Researcher: The site pairs exposed strands and loops with a mix of aromatic, aliphatic and charged side chains, so a binder has to satisfy backbone, greasy surface and charge together. The target is an HP0268 domain-containing protein from Helicobacter, and the binder is a nanobody, both numbered sequentially along the chain.

Target: MELKIARADLHTKKKNEAKISLDEIKTRVQEHNEHAFYLDGTNTHKDMQKAKASLEKSGLRVQLNEVRYGLDDNTYIYELYVV

Starting nanobody: QVQLQESGGGLVMTGGSLRLSCAVSGRTFRLRSVAWFRQAPGKEREFVSGMLWHAPFTYSADSVKDRFTISRDKTKNTVYLQMNSLKPEDTAVYYCAAIRPGGNNNDTLASYYDYWGQGTQVTVSS

Predicted starting complex, target first:
């Protein structure tokens, strides 16, 4: 499963071309001690829940959050936070 | 457990530039966002520009997005606000603030920010 990485600027019209795999997320947590990952708001909520569940199966504690910027319902990203 | 200290404020002429600095110390691996807010006399505190601590993501208020740039020096744990083409209406106390990860927040709203600096005055004269 690959997820779209959060855009560098929510105001840009560029398509988000950057992705990260769950295996890469697991590696960054386990080998590089990273705790938070920011995924584009255009990933489906269903896919984000599957990503959370897959990370939990590997022994991680994971929170899935929405992080908003502004009052527009379309200006948010996802946070996968490894507790 | 995070401390923020602003610097770089002062008096500048209309059209001038300033760079604000926010020194971030403490448990910085537990940060989500660092942002600049400002408060002019008689007004409420308003969001200026913010960034994620652990990702190359920034967001700026429409009123400043063409003139102000937020950035970070990873080696110094310092966040910058480069302010260009300054106007008298930019006169305010500028605050640096930070949010911890782990919550459904709106990171443009001051009420969600856990840590605050003491502020630095920016005055733009004609």
């Amino acid at each position: 499963m690959e997820l779209k990485i959060a855009r560098a600027d929510l105001h840009t019209k560029k398509k988000n071309e950057a992705k990260i795999s769950l295996d890469e997320i697991k590696t960054r947590v386990q080998e590089h001690n990273e705790h938070a990952f920011y995924l584009d708001g255009t990933n489906t909520h269903k896919d984000m829940q599957k990503a959370k569940a897959s990370l939990e199966k590997s022994g991680l504690r994971v929170q899935l959050n929405e992080v908003r910027y502004g009052l527009d319902d379309n200006t948010y990203i996802y946070e996968l936070y490894v507790v | 457990q995070v401390q923020l200290q602003e610097s770089g404020g002062g008096l500048v002429m209309t059209g001038g530039s300033l760079r604000l600095s926010c020194a971030v110390s403490g448990r910085t691996f537990r940060l989500r966002s660092v942002a600049w807010f400002r408060q002019a006399p008689g007004k409420e505190r308003e969001f200026v520009s913010g960034m994620l601590w652990h990702a190359p993501f920034t967001y700026s208020a429409d009123s400043v997005k063409d003139r102000f740039t937020i950035s970070r020096d990873k080696t110094k744990n310092t966040v910058y606000l480069q302010m260009n083409s300054l106007k008298p209406e930019d006169t305010a106390v500028y605050y640096c603030a930070a949010i911890r990860p782990g919550g459904n927040n709106n990171d443009t709203l001051a009420s969600y920010y856990d840590y605050w600096g003491q502020g630095t005055q920016v005055t733009v004269s004609s």

Modeller: Every structure and effect on binding here is computed by a predictive model, not measured. Edits are always in the nanobody, and each mutant is built on and compared with the best design so far.

Researcher: Take G103->S with T108->V in CDR3. G103 grazes the target near N65, while T108 rests against target Y69 and G70 and hydrogen-bonds to G70's backbone.

Modeller: Predicted binding is essentially unchanged. Valine keeps the packing without the hydrogen bond, which suggests that bond is dispensable. Serine stays peripheral.

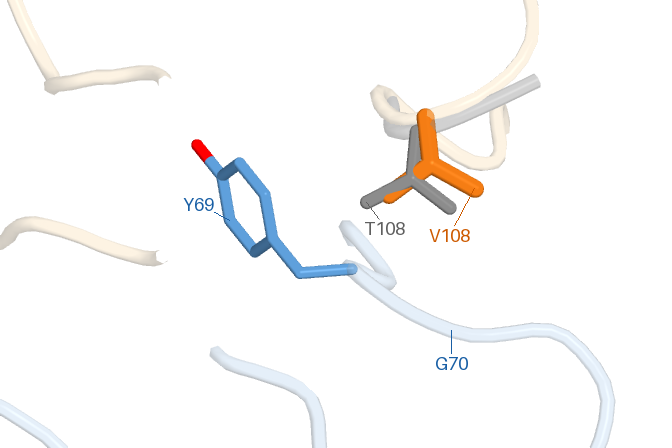
T108->V beside target Y69 and G70, with the old side chain gray, the new one orange and target residues blue. Throughout, dashed lines are the polar contacts of just the one model drawn; only those that persist from model to model count as bonds in the text.

Researcher: What about G103->S with P101->Y? P101 lies against target Y81.

Modeller: The pair is predicted to impair binding. Tyrosine touches target E79 as well as Y81, and S103 brushes only N65. Since serine was tolerated before, the bulky ring is the likelier cause.

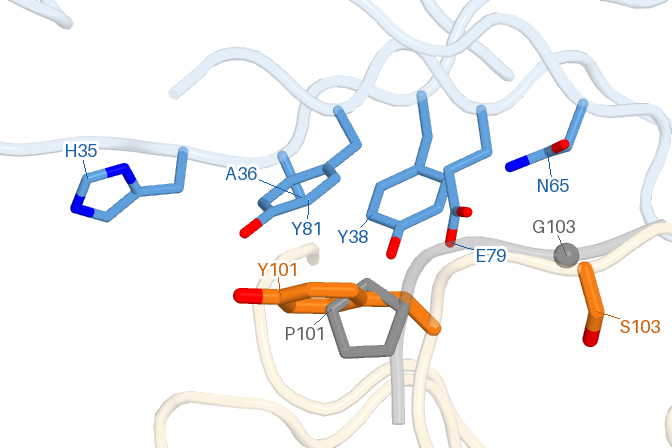
P101->Y and G103->S near target N65, E79 and Y81.

Researcher: In CDR2, F57 contacts target A6, R7, A8, L10, Y69 and I77. What does F57->W do?

Modeller: It makes little difference to predicted binding. Tryptophan keeps all but L10, so a larger ring apparently adds nothing.

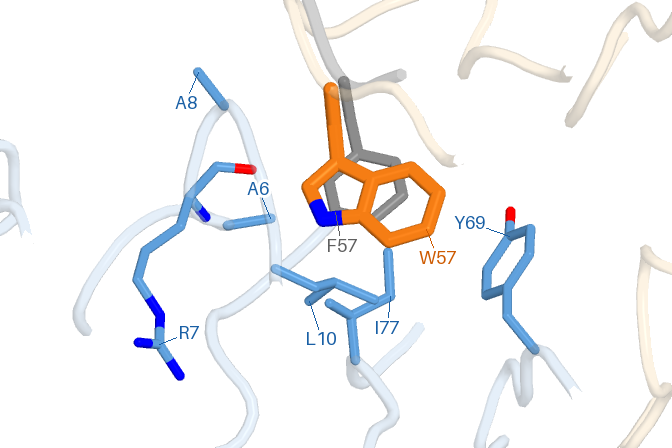
F57->W among target A6, R7, A8, L10, Y69 and I77.

Researcher: And G103->Q alone, where glycine skims target Q63, N65, E66 and E79?

Modeller: Predicted binding holds level. Glutamine hardly reaches the target either, though nanobody K65 now meets target H11.

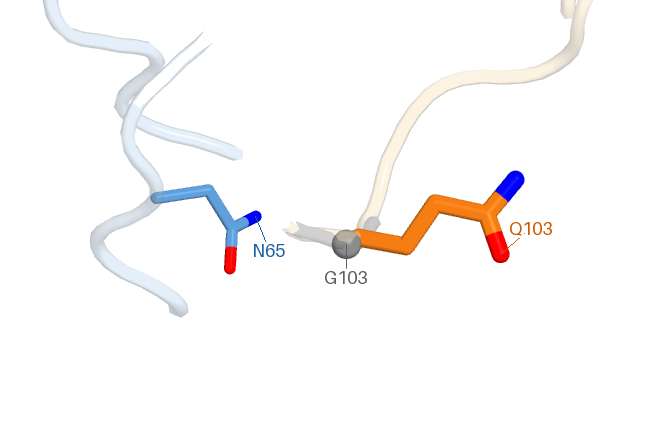
G103->Q near target N65.

Researcher: Consider R32->N, P101->I and T108->Y. R32, in CDR1, lies against target Y38 and V67 and forms a salt bridge with E79. P101 meets target Y81, and T108 meets Y69 and G70.

Modeller: Together they are predicted to impair binding severely, leaving no reliable placement for the nanobody. Asparagine cannot form that salt bridge, but any of the edits could be responsible.

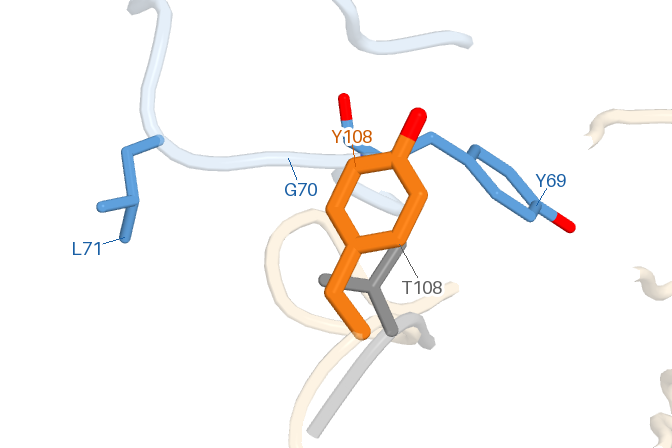
T108->Y near target Y69, G70 and L71, with the mutant laid onto the earlier pose.

Researcher: G103->K with N104->L? G103 is marginal, while N104 touches target N65 and hydrogen-bonds to E66's backbone.

Modeller: The prediction is a large impairment, again without a trustworthy pose. Leucine's side chain cannot hydrogen-bond, which may matter, although lysine could contribute.

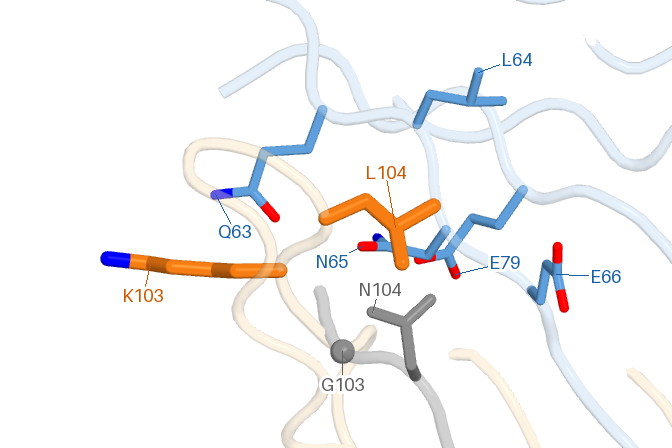
N104->L and G103->K near target N65, E66 and E79, with the mutant laid onto the earlier pose.

Researcher: R32->K with N106->T? R32 bridges to target E79, and N106 lies along target R68 and hydrogen-bonds to G70's backbone.

Modeller: This is predicted to impair binding sharply, and the docking becomes uncertain. Lysine keeps the charge but lacks arginine's flat, branched hydrogen-bonding group, while threonine may fall short of G70. Their effects cannot be separated.

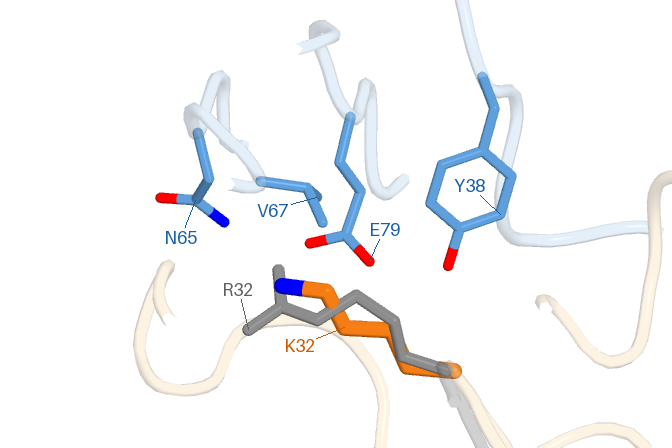
R32->K near target Y38, V67 and E79.

Researcher: R30 only brushes target Y81. What follows from R30->V?

Modeller: No real change in predicted binding. Valine makes no lasting contact, nanobody P101 gains target A36, and T108 lets go of target G70. Arginine seems to contribute little here.

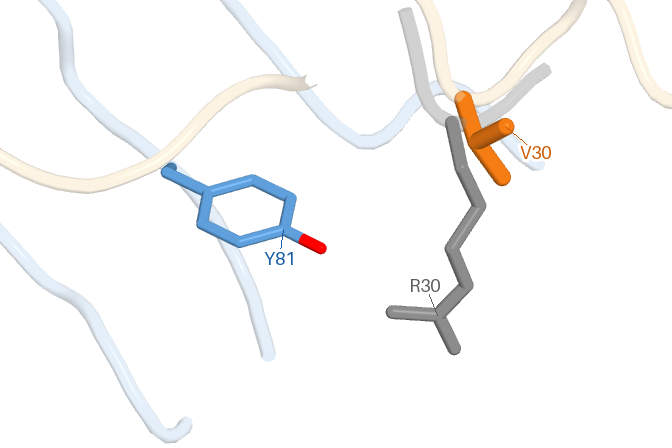
R30->V near target Y81.

Researcher: P56->I with F57->G? P56 grazes target A8, and F57 covers the patch around A8, L10, Y69 and I77.

Modeller: These are predicted to improve binding, giving a new best design so far. Isoleucine settles against A8, glycine gives up most of the ring's contacts, and nanobody T58 gains a backbone-to-backbone hydrogen bond with target L10. Removing the ring may let the backbones approach, though neither edit is isolated. T108 loses its bond to target G70.

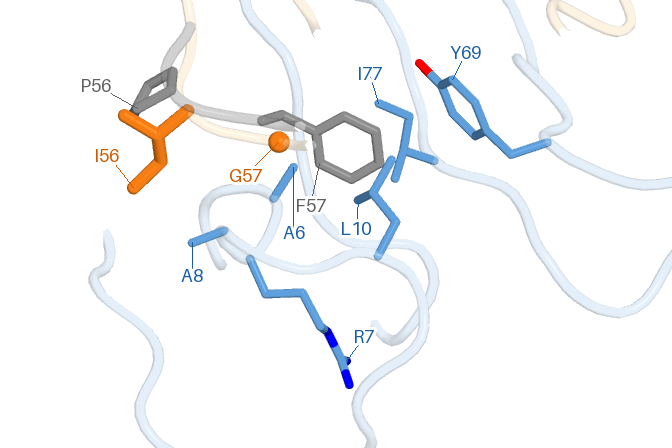
F57->G and P56->I near target A8, L10, Y69 and I77.

Researcher: From there, R32->E, P101->L and D107->I? R32 pairs with target E79, P101 touches Y81, and D107 contacts V67 and Y69 while pairing its backbone with R68's.

Modeller: Predicted binding is greatly impaired, with no dependable pose. A glutamate facing E79 should be repelled, a plausible cause, but the other edits blur the reading.

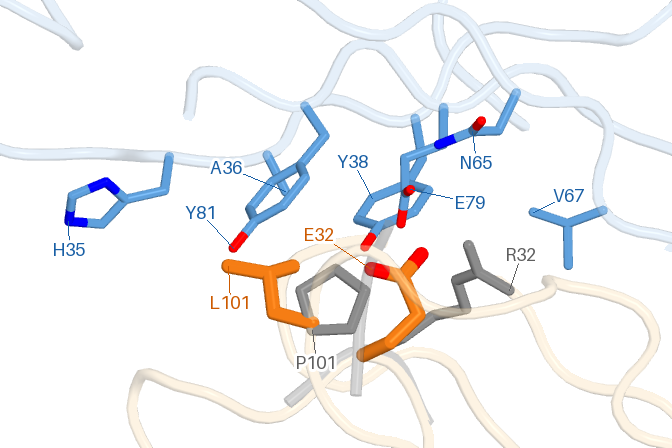
R32->E and P101->L near target Y38, E79 and Y81, with the mutant laid onto the earlier pose.

Researcher: I56->G with N106->E? I56 rests on target A8, and N106 touches R68 and bonds to G70's backbone.

Modeller: The mutant is predicted to impair binding heavily. Glycine nearly loses A8. Glutamate still lies along R68 but forms no salt bridge, and cannot donate a hydrogen bond to G70. Either loss could count.

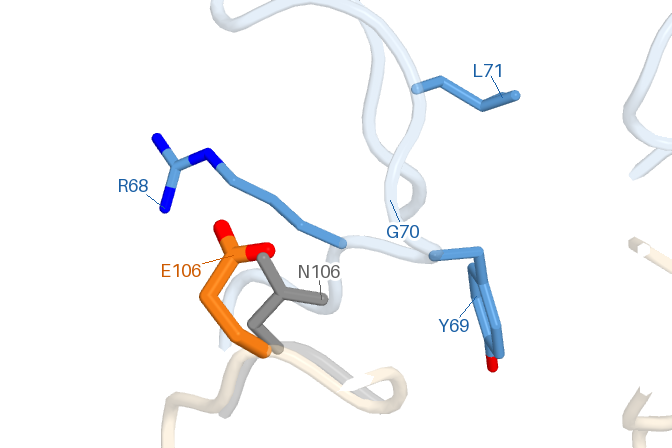
N106->E near target R68, Y69, G70 and L71.

Researcher: N104->G alone? The asparagine meets target N65 and the backbone of E66.

Modeller: That single edit is predicted to impair binding drastically. Glycine holds no steady contact, and nanobody P101 reaching target A36 does not compensate. The lost hydrogen bond probably matters, perhaps along with a floppier loop.

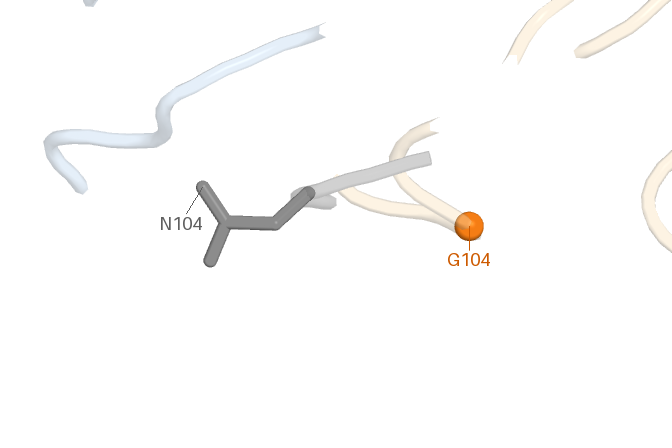
N104->G, with the old binder laid onto the new pose and no target residue close enough to draw.

Researcher: D107->L? The aspartate sits against target V67 and Y69, its backbone bonded to R68's.

Modeller: Leucine is predicted to improve binding and is carried forward. It keeps V67 and the backbone bond but leaves Y69, while nanobody Y59 loses target H11 and N104 loses target N65. With no contacts gained, a likely explanation is that V67 prefers a nonpolar neighbour to a partly buried charge.

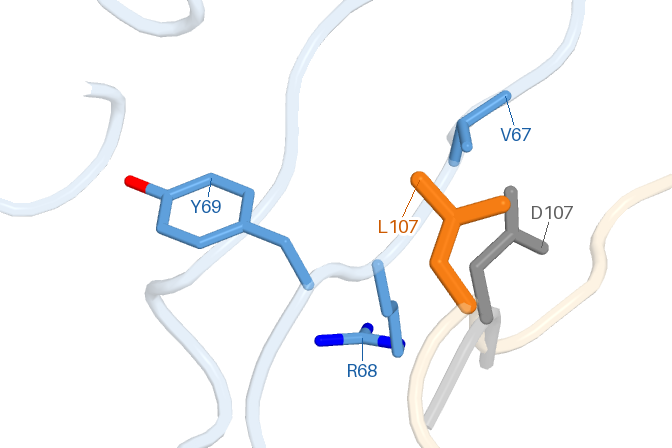
D107->L beside target V67, R68 and Y69.

Researcher: F29->Y, R30->Y and N104->S? F29 touches target N33 and H35, R30 now meets H35 and hydrogen-bonds to Y81, and N104 bonds to E66's backbone.

Modeller: Predicted binding stays about the same. Y29 gains hydrogen bonds to N33 and H35, but Y30 only skims Y81, and nanobody R32 and G102 lose contacts, so the changes may cancel. Serine preserves the E66 bond, consistent with a small polar side chain sufficing.

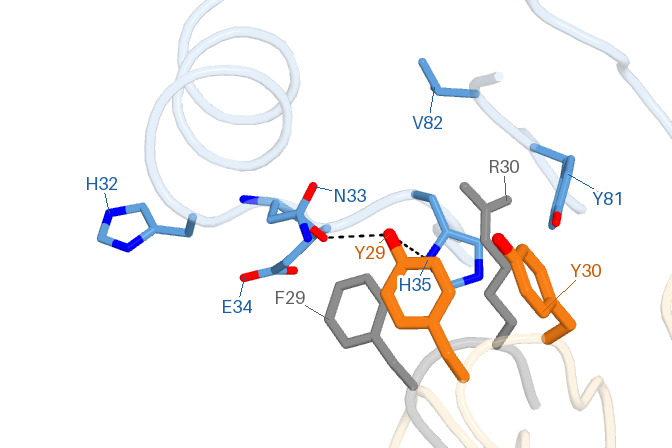
F29->Y and R30->Y near target N33, H35 and Y81.

Researcher: R32->Y by itself, replacing the contacts with target Y38, V67 and E79?

Modeller: A steep impairment of binding is predicted, and no pose is credible. This isolates position 32, where an uncharged ring apparently cannot stand in for arginine and its salt bridge.

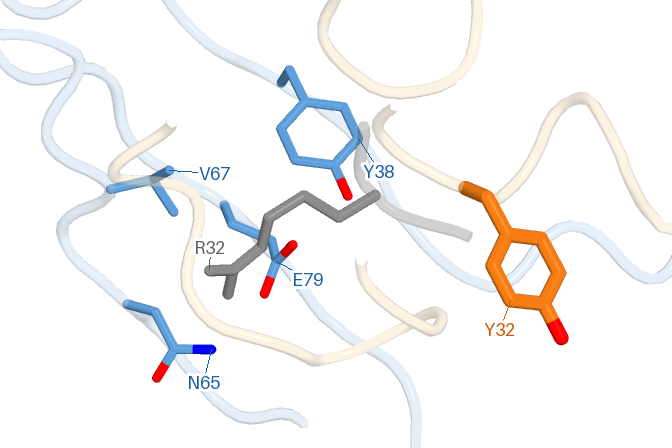
R32->Y near target Y38, V67 and E79, with the mutant laid onto the earlier pose.

Researcher: Y59->S, L107->Y and T108->S? Y59 lies against target L10 and Y69, L107 against V67, and T108 against Y69.

Modeller: The combination is predicted to impair binding badly. S59 and S108 bond to the backbones of target Y69 and G70, Y107 adds Y69, and nanobody N105 gains a backbone bond to target E66. However, position 59 loses L10, and nanobody S60 loses its bond to target H11. Those losses may outweigh the gains.

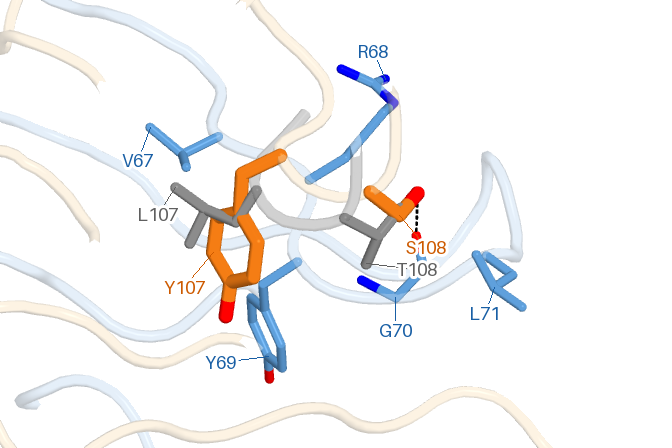
L107->Y and T108->S near target V67, Y69 and G70.

Researcher: I56->P, P101->L and N105->D? I56 touches target A8, P101 touches Y81, and N105 pairs its backbone with R68's.

Modeller: The prediction is improved binding, so this becomes the best design so far. The restored proline holds A8, aspartate keeps the backbone bond, and leucine spans target A36 and Y81, although nanobody R30, R32 and L52 each lose some packing. Better nonpolar coverage or a negative charge near R68 could help, but neither is isolated.

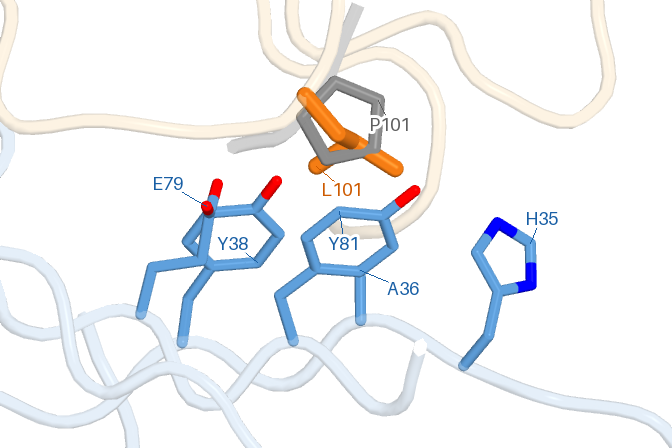
P101->L near target A36 and Y81.

Researcher: G102->S? Glycine lightly touches target Q63, N65, E79 and Y81.

Modeller: Predicted binding hardly moves. A backbone hydrogen bond to N65 appears without evident benefit, so glycine stays.

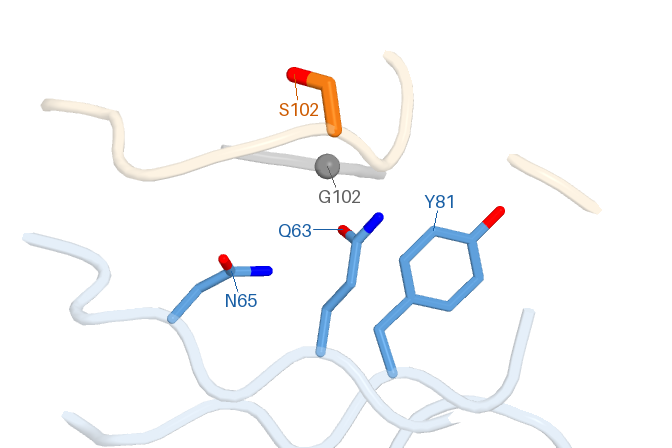
G102->S near target Q63, N65 and Y81.

Researcher: Which design comes out ahead?

Modeller: The one carrying F57->G, P101->L, N105->D and D107->L. It is predicted to bind far better than the start, with a confidently modelled interface.

Its sequence: QVQLQESGGGLVMTGGSLRLSCAVSGRTFRLRSVAWFRQAPGKEREFVSGMLWHAPGTYSADSVKDRFTISRDKTKNTVYLQMNSLKPEDTAVYYCAAIRLGGNDNLTLASYYDYWGQGTQVTVSS

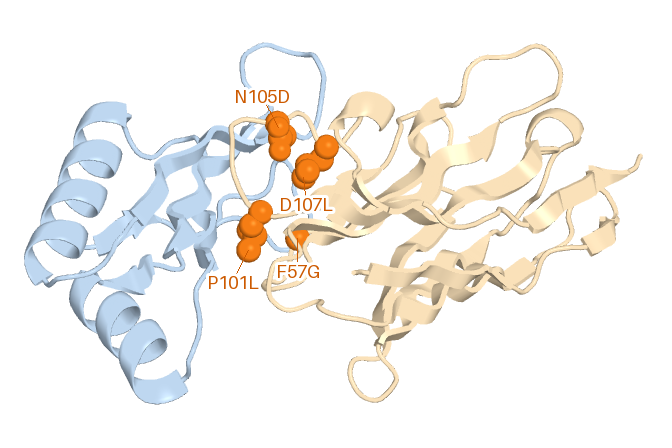
The final complex, with the target pale blue, the binder pale orange and side chains that differ from the start as orange spheres.

Researcher: What does this target want from a binder?

Modeller: The predictions favor arginine at nanobody position 32, facing target E79, and a small hydrogen-bonding side chain at 104 for E66's backbone. They favor backbone pairing, from 105 and 107 to target R68 and from 58 to A8 and L10, with glycine at 57 possibly making room. Leucine suits 107, against V67, and fits at 101, across A36 and Y81.

On evidence from combined edits only, N106 and Y59 are worth keeping, and tyrosine at 101 is best avoided. Positions 30, 102 and 103 tolerate some change without predicted gain. Above all, the predictions argue against replacing R32, stripping the side chain from 104, or assuming that extra contacts mean stronger binding.